Biochemist: The target is adenosylcobinamide kinase/adenosylcobinamide-phosphate guanylyltransferase from Alkalicoccus: MHVVIGGAFAGKRAYIKELYPEAVWIEPGSNIHNTTARKIVITGIESWLRQGYGYKDFWNWLTQAGEKSNVILIIEEMGQGIVPIDKEERRLRDENGWISQRAVKEAAVVDYIWHGLAQRWKEE

The starting minibinder is: SKEEIIEELRKFLEKQGTLDENFMAKLKERILSMSEEEAEALAEELMRKIREAMKYYGLPPLNN

Structural biologist: Every structure here, and every gain, loss or tie, is computed rather than measured.

Biochemist: The first trial is p.Leu27Ile/p.Leu46Phe. Binder Leu27, in helix 2, rests on target Leu117, and Leu46, in helix 3, on target Trp114. Would the pair be worth keeping?

Structural biologist: Not especially; predicted binding barely changes, so the starting design remains our reference. Both new residues keep those partners. Binder Ile50 gains packing against target Tyr112 and Trp121, perhaps offsetting losses such as binder Glu45's hydrogen bond to target Trp114.

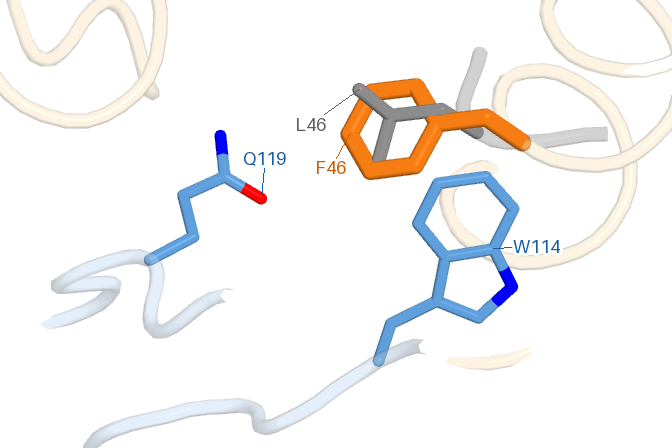
Binder p.Leu46Phe beside target Trp114 and Gln119, with the old side chain gray, the new one orange and target residues blue. Dashes in these pictures mark polar contacts in a single prediction; the text goes by what most predictions agree on, which may be fewer bonds.

Biochemist: Binder Arg30, in helix 2, hydrogen-bonds to the target's His115 backbone and touches its Leu117. Binder Tyr57, in helix 3, meets target Ile5, Ser100, Gln101, Val104 and Trp121. Would p.Arg30Tyr/p.Tyr57Arg bind better or worse than the reference?

Structural biologist: Worse, by prediction. The variant cannot be placed reliably, so its contacts are unknown. Putting a charge on Tyr57's largely nonpolar patch is a plausible cause, but neither replacement is isolated.

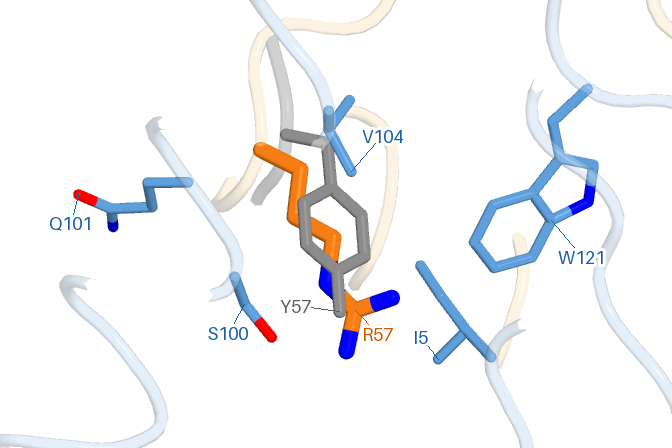
Binder p.Tyr57Arg with target Ile5, Ser100, Gln101, Val104 and Trp121.

Biochemist: Binder Phe23, in helix 2, lies along target Leu117, Ala118 and Gln119, while binder Tyr56, in helix 3, contacts target Gln101. Would switching to p.Phe23Leu/p.Tyr56Phe improve our hit?

Structural biologist: No, it's a lateral change in the models. Leu23 no longer reaches target Ala118. Phe56 adds target Gly97 and keeps the hydrogen bond to Gln101, which uses the binder's backbone and so needs no hydroxyl.

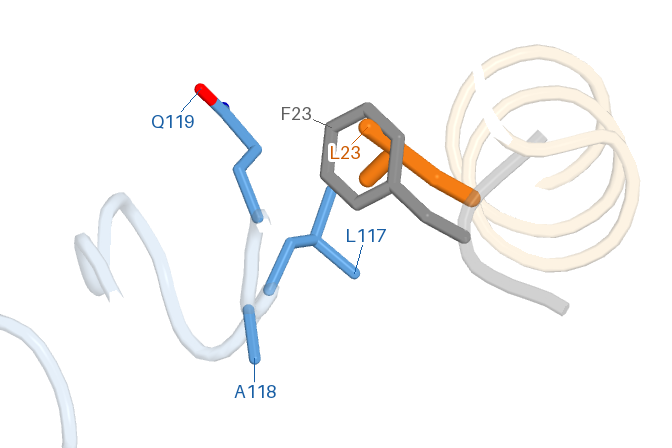
Binder p.Phe23Leu with target Leu117, Ala118 and Gln119.

Biochemist: Then p.Arg30Leu/p.Tyr56His changes the arginine bonded to target His115 and the ring against target Gln101. Is it worth pursuing?

Structural biologist: Not for binding, which is predicted to stay about level. Leu30 only grazes target His115 and Leu117, while His56 adds a hydrogen bond to target Gln101. Arg30's bond seems either dispensable or compensated.

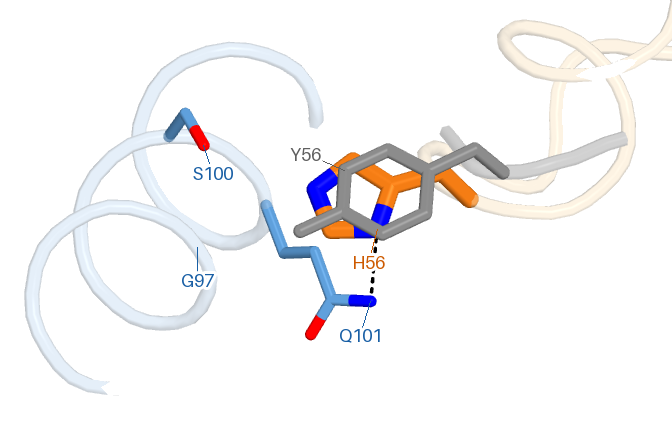
Binder p.Tyr56His with target Gly97, Ser100 and Gln101.

Biochemist: Binder Leu13, in helix 1, just brushes target Gln119, to which Thr18 in the binder's following loop hydrogen-bonds. Would I regret ordering p.Leu13Phe/p.Thr18Val?

Structural biologist: No, it improves predicted binding and becomes the reference. Phe13 remains peripheral, but Val18 makes a backbone hydrogen bond to target Gln119 and leans on Trp121. Binder Asp20 also bonds to the target's Arg120 backbone. Together, the replacements may seat the loop better along this strand.

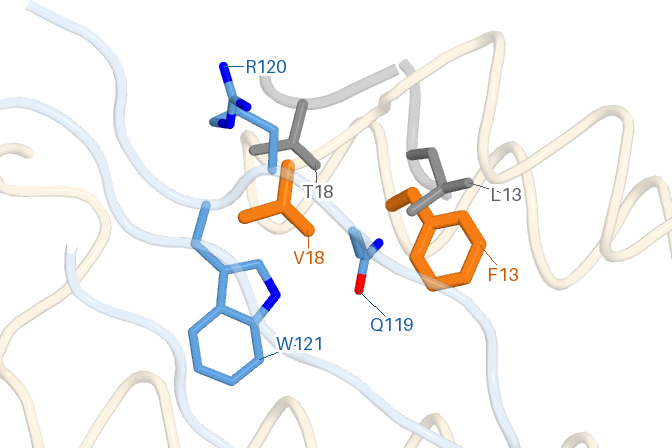
Binder p.Leu13Phe/p.Thr18Val with target Gln119, Arg120 and Trp121.

Biochemist: Next, p.Asp20Ser/p.Leu27Phe replaces that loop aspartate and the leucine against target Leu117. Does it lose affinity?

Structural biologist: Yes, predicted affinity falls. Ser20 has no lasting contact, binder Val18 loses its backbone bond, and Phe27 shifts to target Trp114. Serine may be too short to secure the loop, though the added ring could contribute.

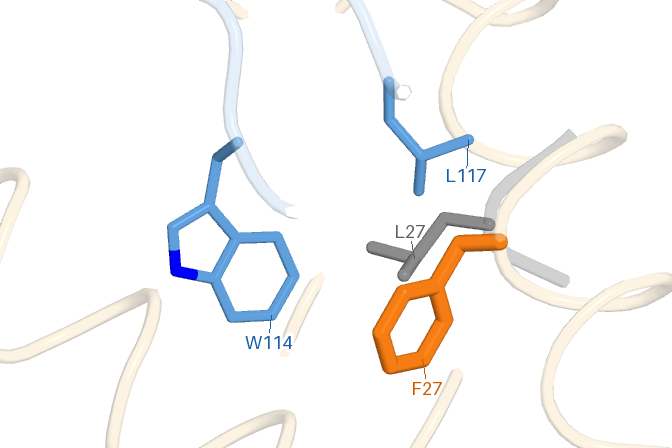
Binder p.Leu27Phe with target Trp114 and Leu117.

Biochemist: In binder helix 3, Lys49 forms a salt bridge with target Glu77, and Met54 hardly reaches target Trp121. If p.Lys49Glu/p.Met54Leu were adopted, would it be worth keeping?

Structural biologist: Yes, modelled binding improves, and both join the reference. Glu49 trades the salt bridge for a hydrogen bond to target Trp114, and Leu54 settles against target Trp121. Tryptophan offers both a hydrogen-bond donor and a broad nonpolar face, so either replacement could be helping.

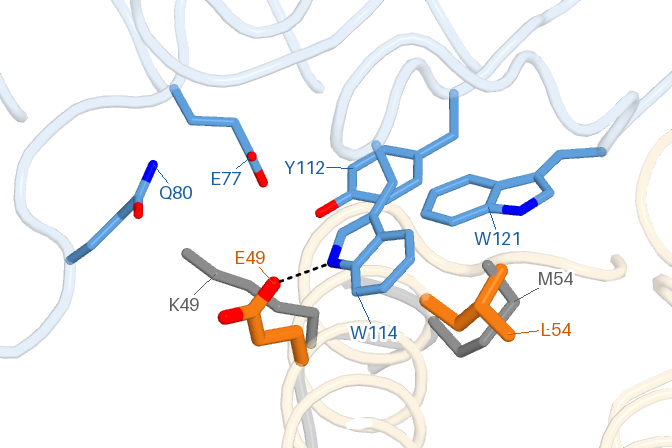
Binder p.Lys49Glu/p.Met54Leu with target Glu77, Tyr112, Trp114 and Trp121.

Biochemist: Binder Leu46 sits on target Trp114, and binder Tyr56 on target Gln101. Would p.Leu46Met/p.Tyr56Gln bind better or worse?

Structural biologist: Worse than the reference, as computed. Met46 still meets Trp114, but Gln56 keeps only the backbone bond, and binder Tyr57 also loses its packing against Gln101. A flexible amide probably covers this surface less well than a ring, although methionine may share the blame.

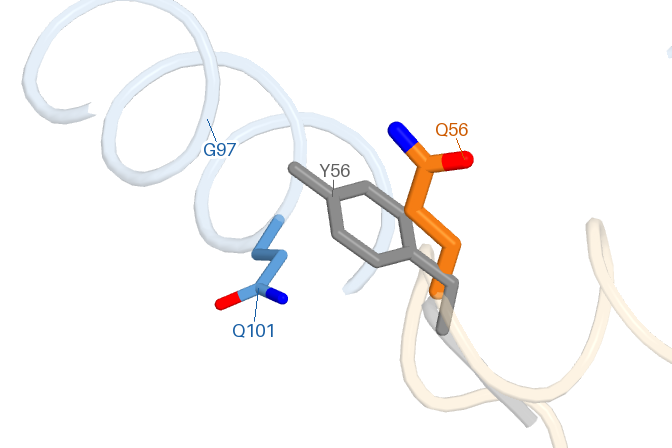
Binder p.Tyr56Gln with target Gly97 and Gln101.

Biochemist: Binder Lys26, in helix 2, touches target Leu117, with binder Leu46 still on target Trp114. Would moving to p.Lys26Arg/p.Leu46Ile improve our hit?

Structural biologist: No, the prediction is a sideways move. Both contacts persist, presumably because arginine also has a long aliphatic stem and isoleucine supplies similar nonpolar bulk.

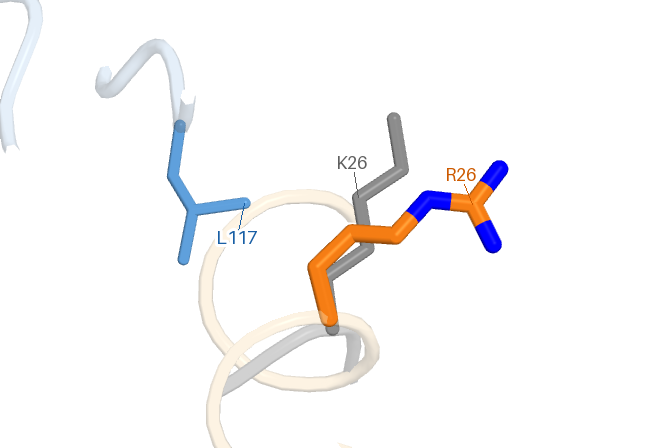
Binder p.Lys26Arg with target Leu117.

Biochemist: Binder Phe23 spans target Leu117 through Gln119, and binder Leu27 now faces target Trp114. Is p.Phe23Tyr/p.Leu27Ile worth pursuing?

Structural biologist: No, it is expected to bind worse. Tyr23 keeps those neighbors and Ile27 moves to target Leu117, but binder Val18 and Asp20 lose their hydrogen bonds to the target. Since Ile27 is tolerated in an earlier pairing, I suspect the new hydroxyl disturbs the nearby loop.

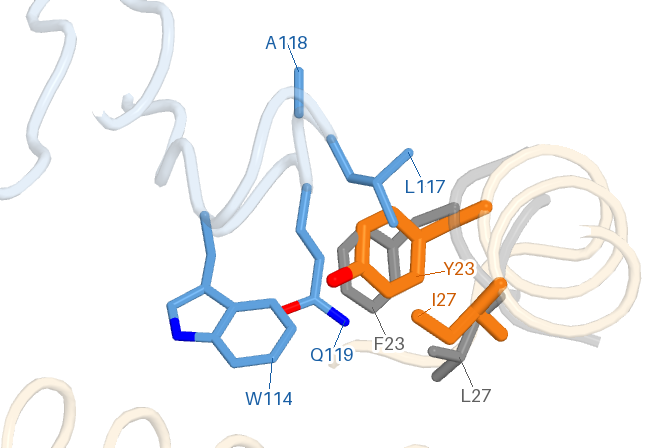
Binder p.Phe23Tyr/p.Leu27Ile with target Trp114, Leu117, Ala118 and Gln119.

Biochemist: Take p.Leu46Glu/p.Leu59Phe. Leu46 adjoins target Trp114, and Leu59, in the loop after helix 3, covers target Val104 and Trp121. Would I regret that order?

Structural biologist: Probably; computed binding gets worse. Glu46 touches and hydrogen-bonds to Trp114, while Phe59 exchanges target Val104 for Lys122. Binder Ile50 also comes off target Trp121. Partly burying a carboxylate may cost more than its bond repays, or the larger ring may upset the packing.

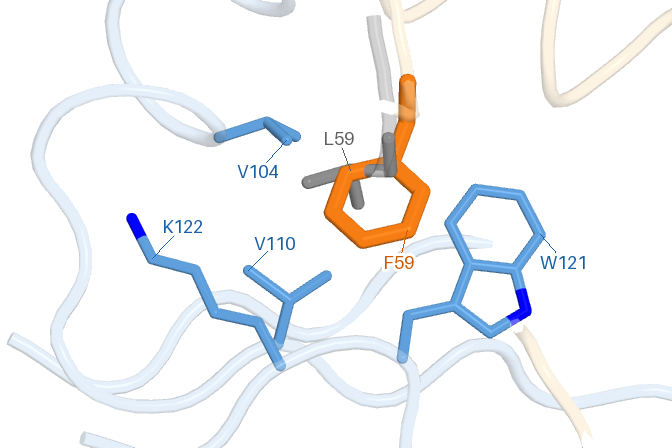
Binder p.Leu59Phe with target Val104, Val110, Trp121 and Lys122.

Biochemist: Binder Asp20 contacts target Gln119 and bonds to the Arg120 backbone, and binder Leu46 meets target Trp114. Does p.Asp20Thr/p.Leu46Phe lose affinity?

Structural biologist: Yes, the predicted loss is large. Phe46 stays on Trp114, but Thr20 disengages and binder Val18's backbone bond disappears. That echoes the serine variant, and Phe46 is tolerated in the first trial, so losing aspartate is the likelier cause.

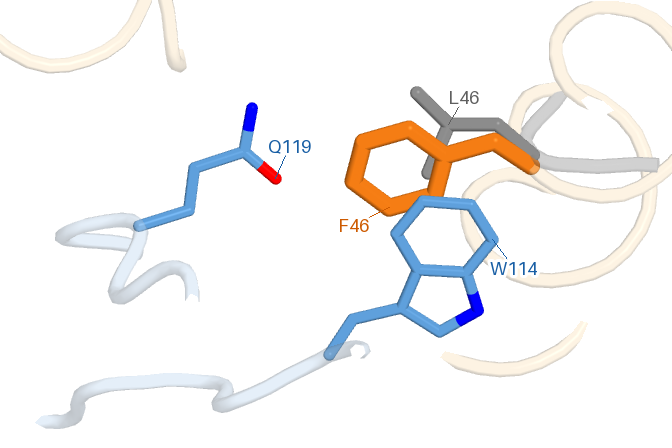
Binder p.Leu46Phe with target Trp114 and Gln119.

Biochemist: Binder Phe13 skims target Gln119, while binder Val18 nestles against target Gln119 and Trp121. Would p.Phe13Leu/p.Val18Thr be worth keeping?

Structural biologist: No, restoring those starting residues sharply lowers predicted binding. Leu13 stays marginal. Thr18 retains the backbone bond and the Trp121 contact, but both it and binder Asp20 lose their packing against Gln119. Valine's methyl may suit this spot better than a hydroxyl, though the contacts hardly explain so large a drop.

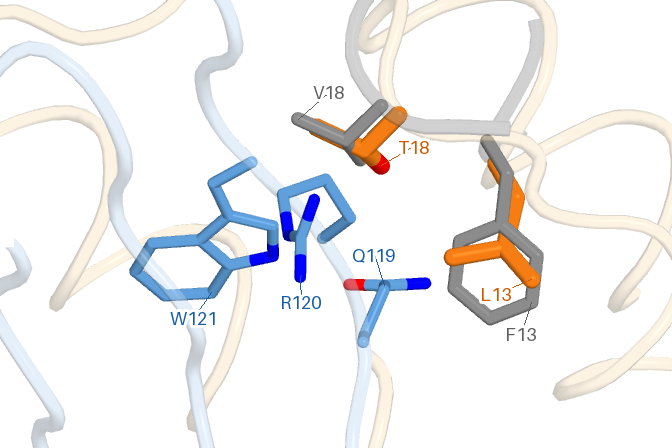
Binder p.Phe13Leu/p.Val18Thr with target Gln119, Arg120 and Trp121.

Biochemist: Binder Ser33, in helix 2, has no consistent partner, and Ala53, in helix 3, touches target Trp121. Would swapping the reference for p.Ser33Ala/p.Ala53Leu improve our hit?

Structural biologist: Yes, it's a predicted improvement, and both carry forward. Leu53 reaches target Glu77 and Tyr112 as well as Trp121, apparently filling space that alanine leaves open. Ala33 stays off the interface, but could help by favoring the helix.

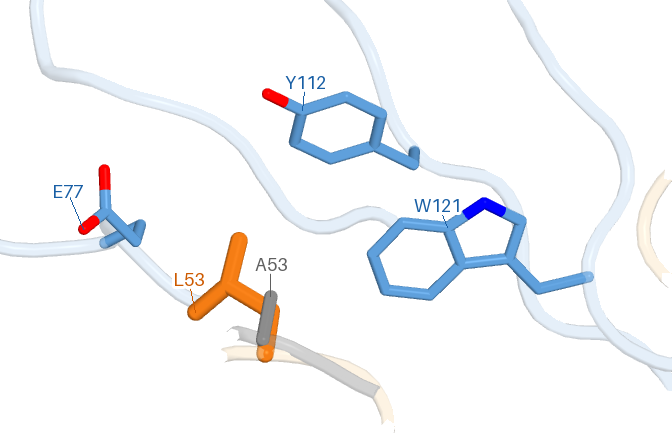
Binder p.Ala53Leu with target Glu77, Tyr112 and Trp121.

Biochemist: Now p.Leu42Met/p.Leu53Phe changes that same leucine and another in helix 3 that rests on target Trp114. Is it worth pursuing?

Structural biologist: No, modelled binding is far worse. Met42 keeps Trp114, while Phe53 trades target Glu77 for Ile5. Binder Asp20 loses its hold on target Gln119 and Arg120, despite new contacts elsewhere. The ring may be bulky enough to shift the binder, though its effect isn't separated from methionine's.

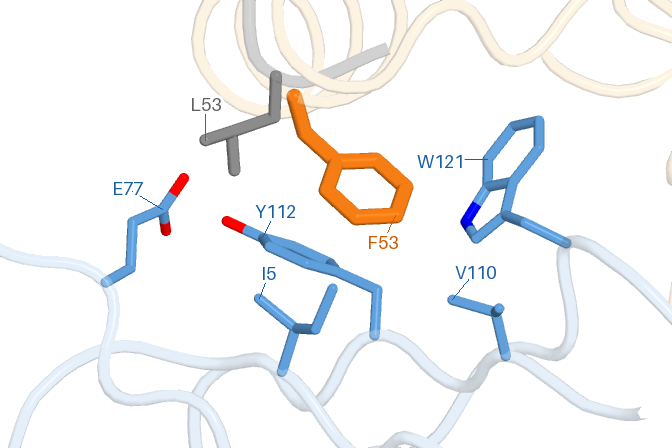
Binder p.Leu53Phe with target Ile5, Glu77, Val110, Tyr112 and Trp121.

Biochemist: Binder Glu8, in helix 1, makes no stable contact, and binder Tyr56 lies against target Gln101. Does p.Glu8Arg/p.Tyr56Phe lose affinity?

Structural biologist: No, predicted affinity is preserved, and the reference stands. Phe56 keeps Gln101 and adds target Gly97. Arg8 finds no target partner, which probably explains why reversing the charge matters little.

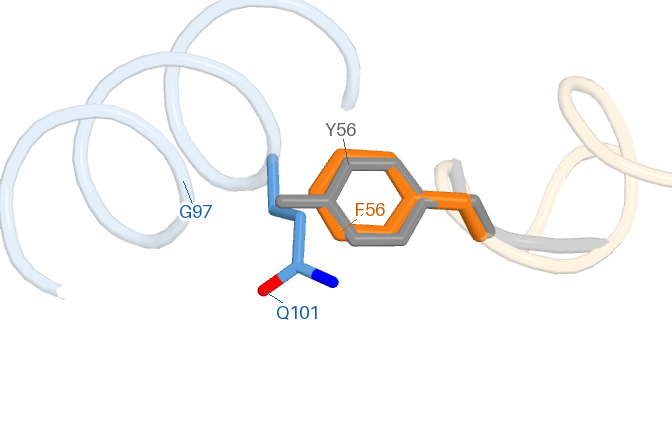
Binder p.Tyr56Phe with target Gly97 and Gln101.

Biochemist: And p.Lys15Arg/p.Tyr56Phe pairs the same replacement beside target Gln101 with one at an unengaged lysine in helix 1. Would I regret ordering it?

Structural biologist: Not really; expected binding is about the same, so neither is adopted. Arg15 stays unengaged, and Phe56 again reaches target Gly97, an extra contact that seems to bring little.

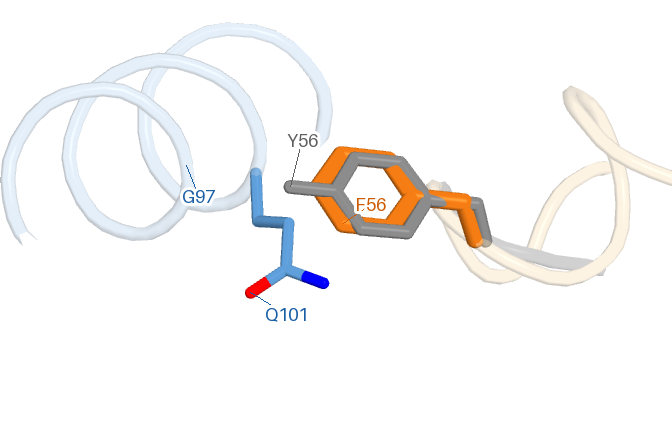
Binder p.Tyr56Phe beside target Gly97 and Gln101.

Biochemist: Which design is best overall?

Structural biologist: The one carrying p.Leu13Phe/p.Thr18Val/p.Ser33Ala/p.Lys49Glu/p.Ala53Leu/p.Met54Leu. It is predicted to bind far better than the start, with a confidently modelled interface. Its sequence is: SKEEIIEELRKFFEKQGVLDENFMAKLKERILAMSEEEAEALAEELMREIRELLKYYGLPPLNN

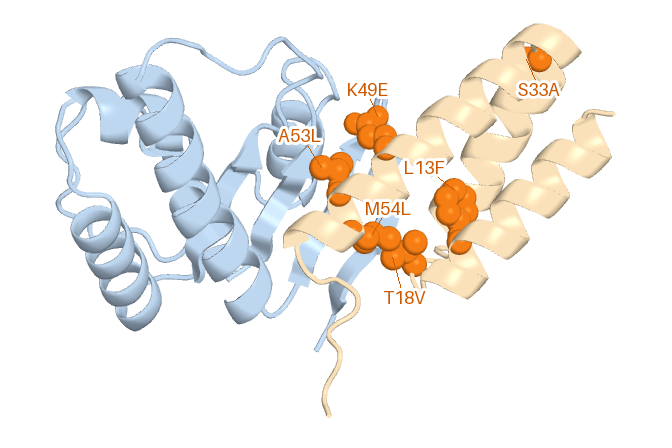
The whole final complex, with the target pale blue, the binder pale orange and side chains that differ from the start as orange spheres.

Biochemist: What does this target want from a binder?

Structural biologist: The predictions favor nonpolar side chains fitted over the target's strands. Binder Phe23, Leu27, Leu42 and Leu46 surround target Trp114, while binder Val18, Ile50, Leu53, Leu54 and Leu59 gather around target Trp121. Against the target helix bearing Gln101, they favor binder Tyr57 and a ring at 56, where tyrosine, phenylalanine and histidine all appear acceptable.

They also favor well-placed polar anchors, especially the binder loop's hydrogen bonds, from Val18 to target Gln119 and from Asp20 to target Arg120. Binder Glu49 ends up bonded to target Tyr112, so the original salt bridge looks unnecessary.

Because the replacements come in pairs, individual blame is an inference. Still, the predictions argue against serine or threonine at binder position 20, tyrosine at 23, glutamate at 46, phenylalanine at 53, glutamine at 56, arginine at 57, and restoring Leu13 with Thr18. They favor extra bulk where it fills space and leaves the loop seated.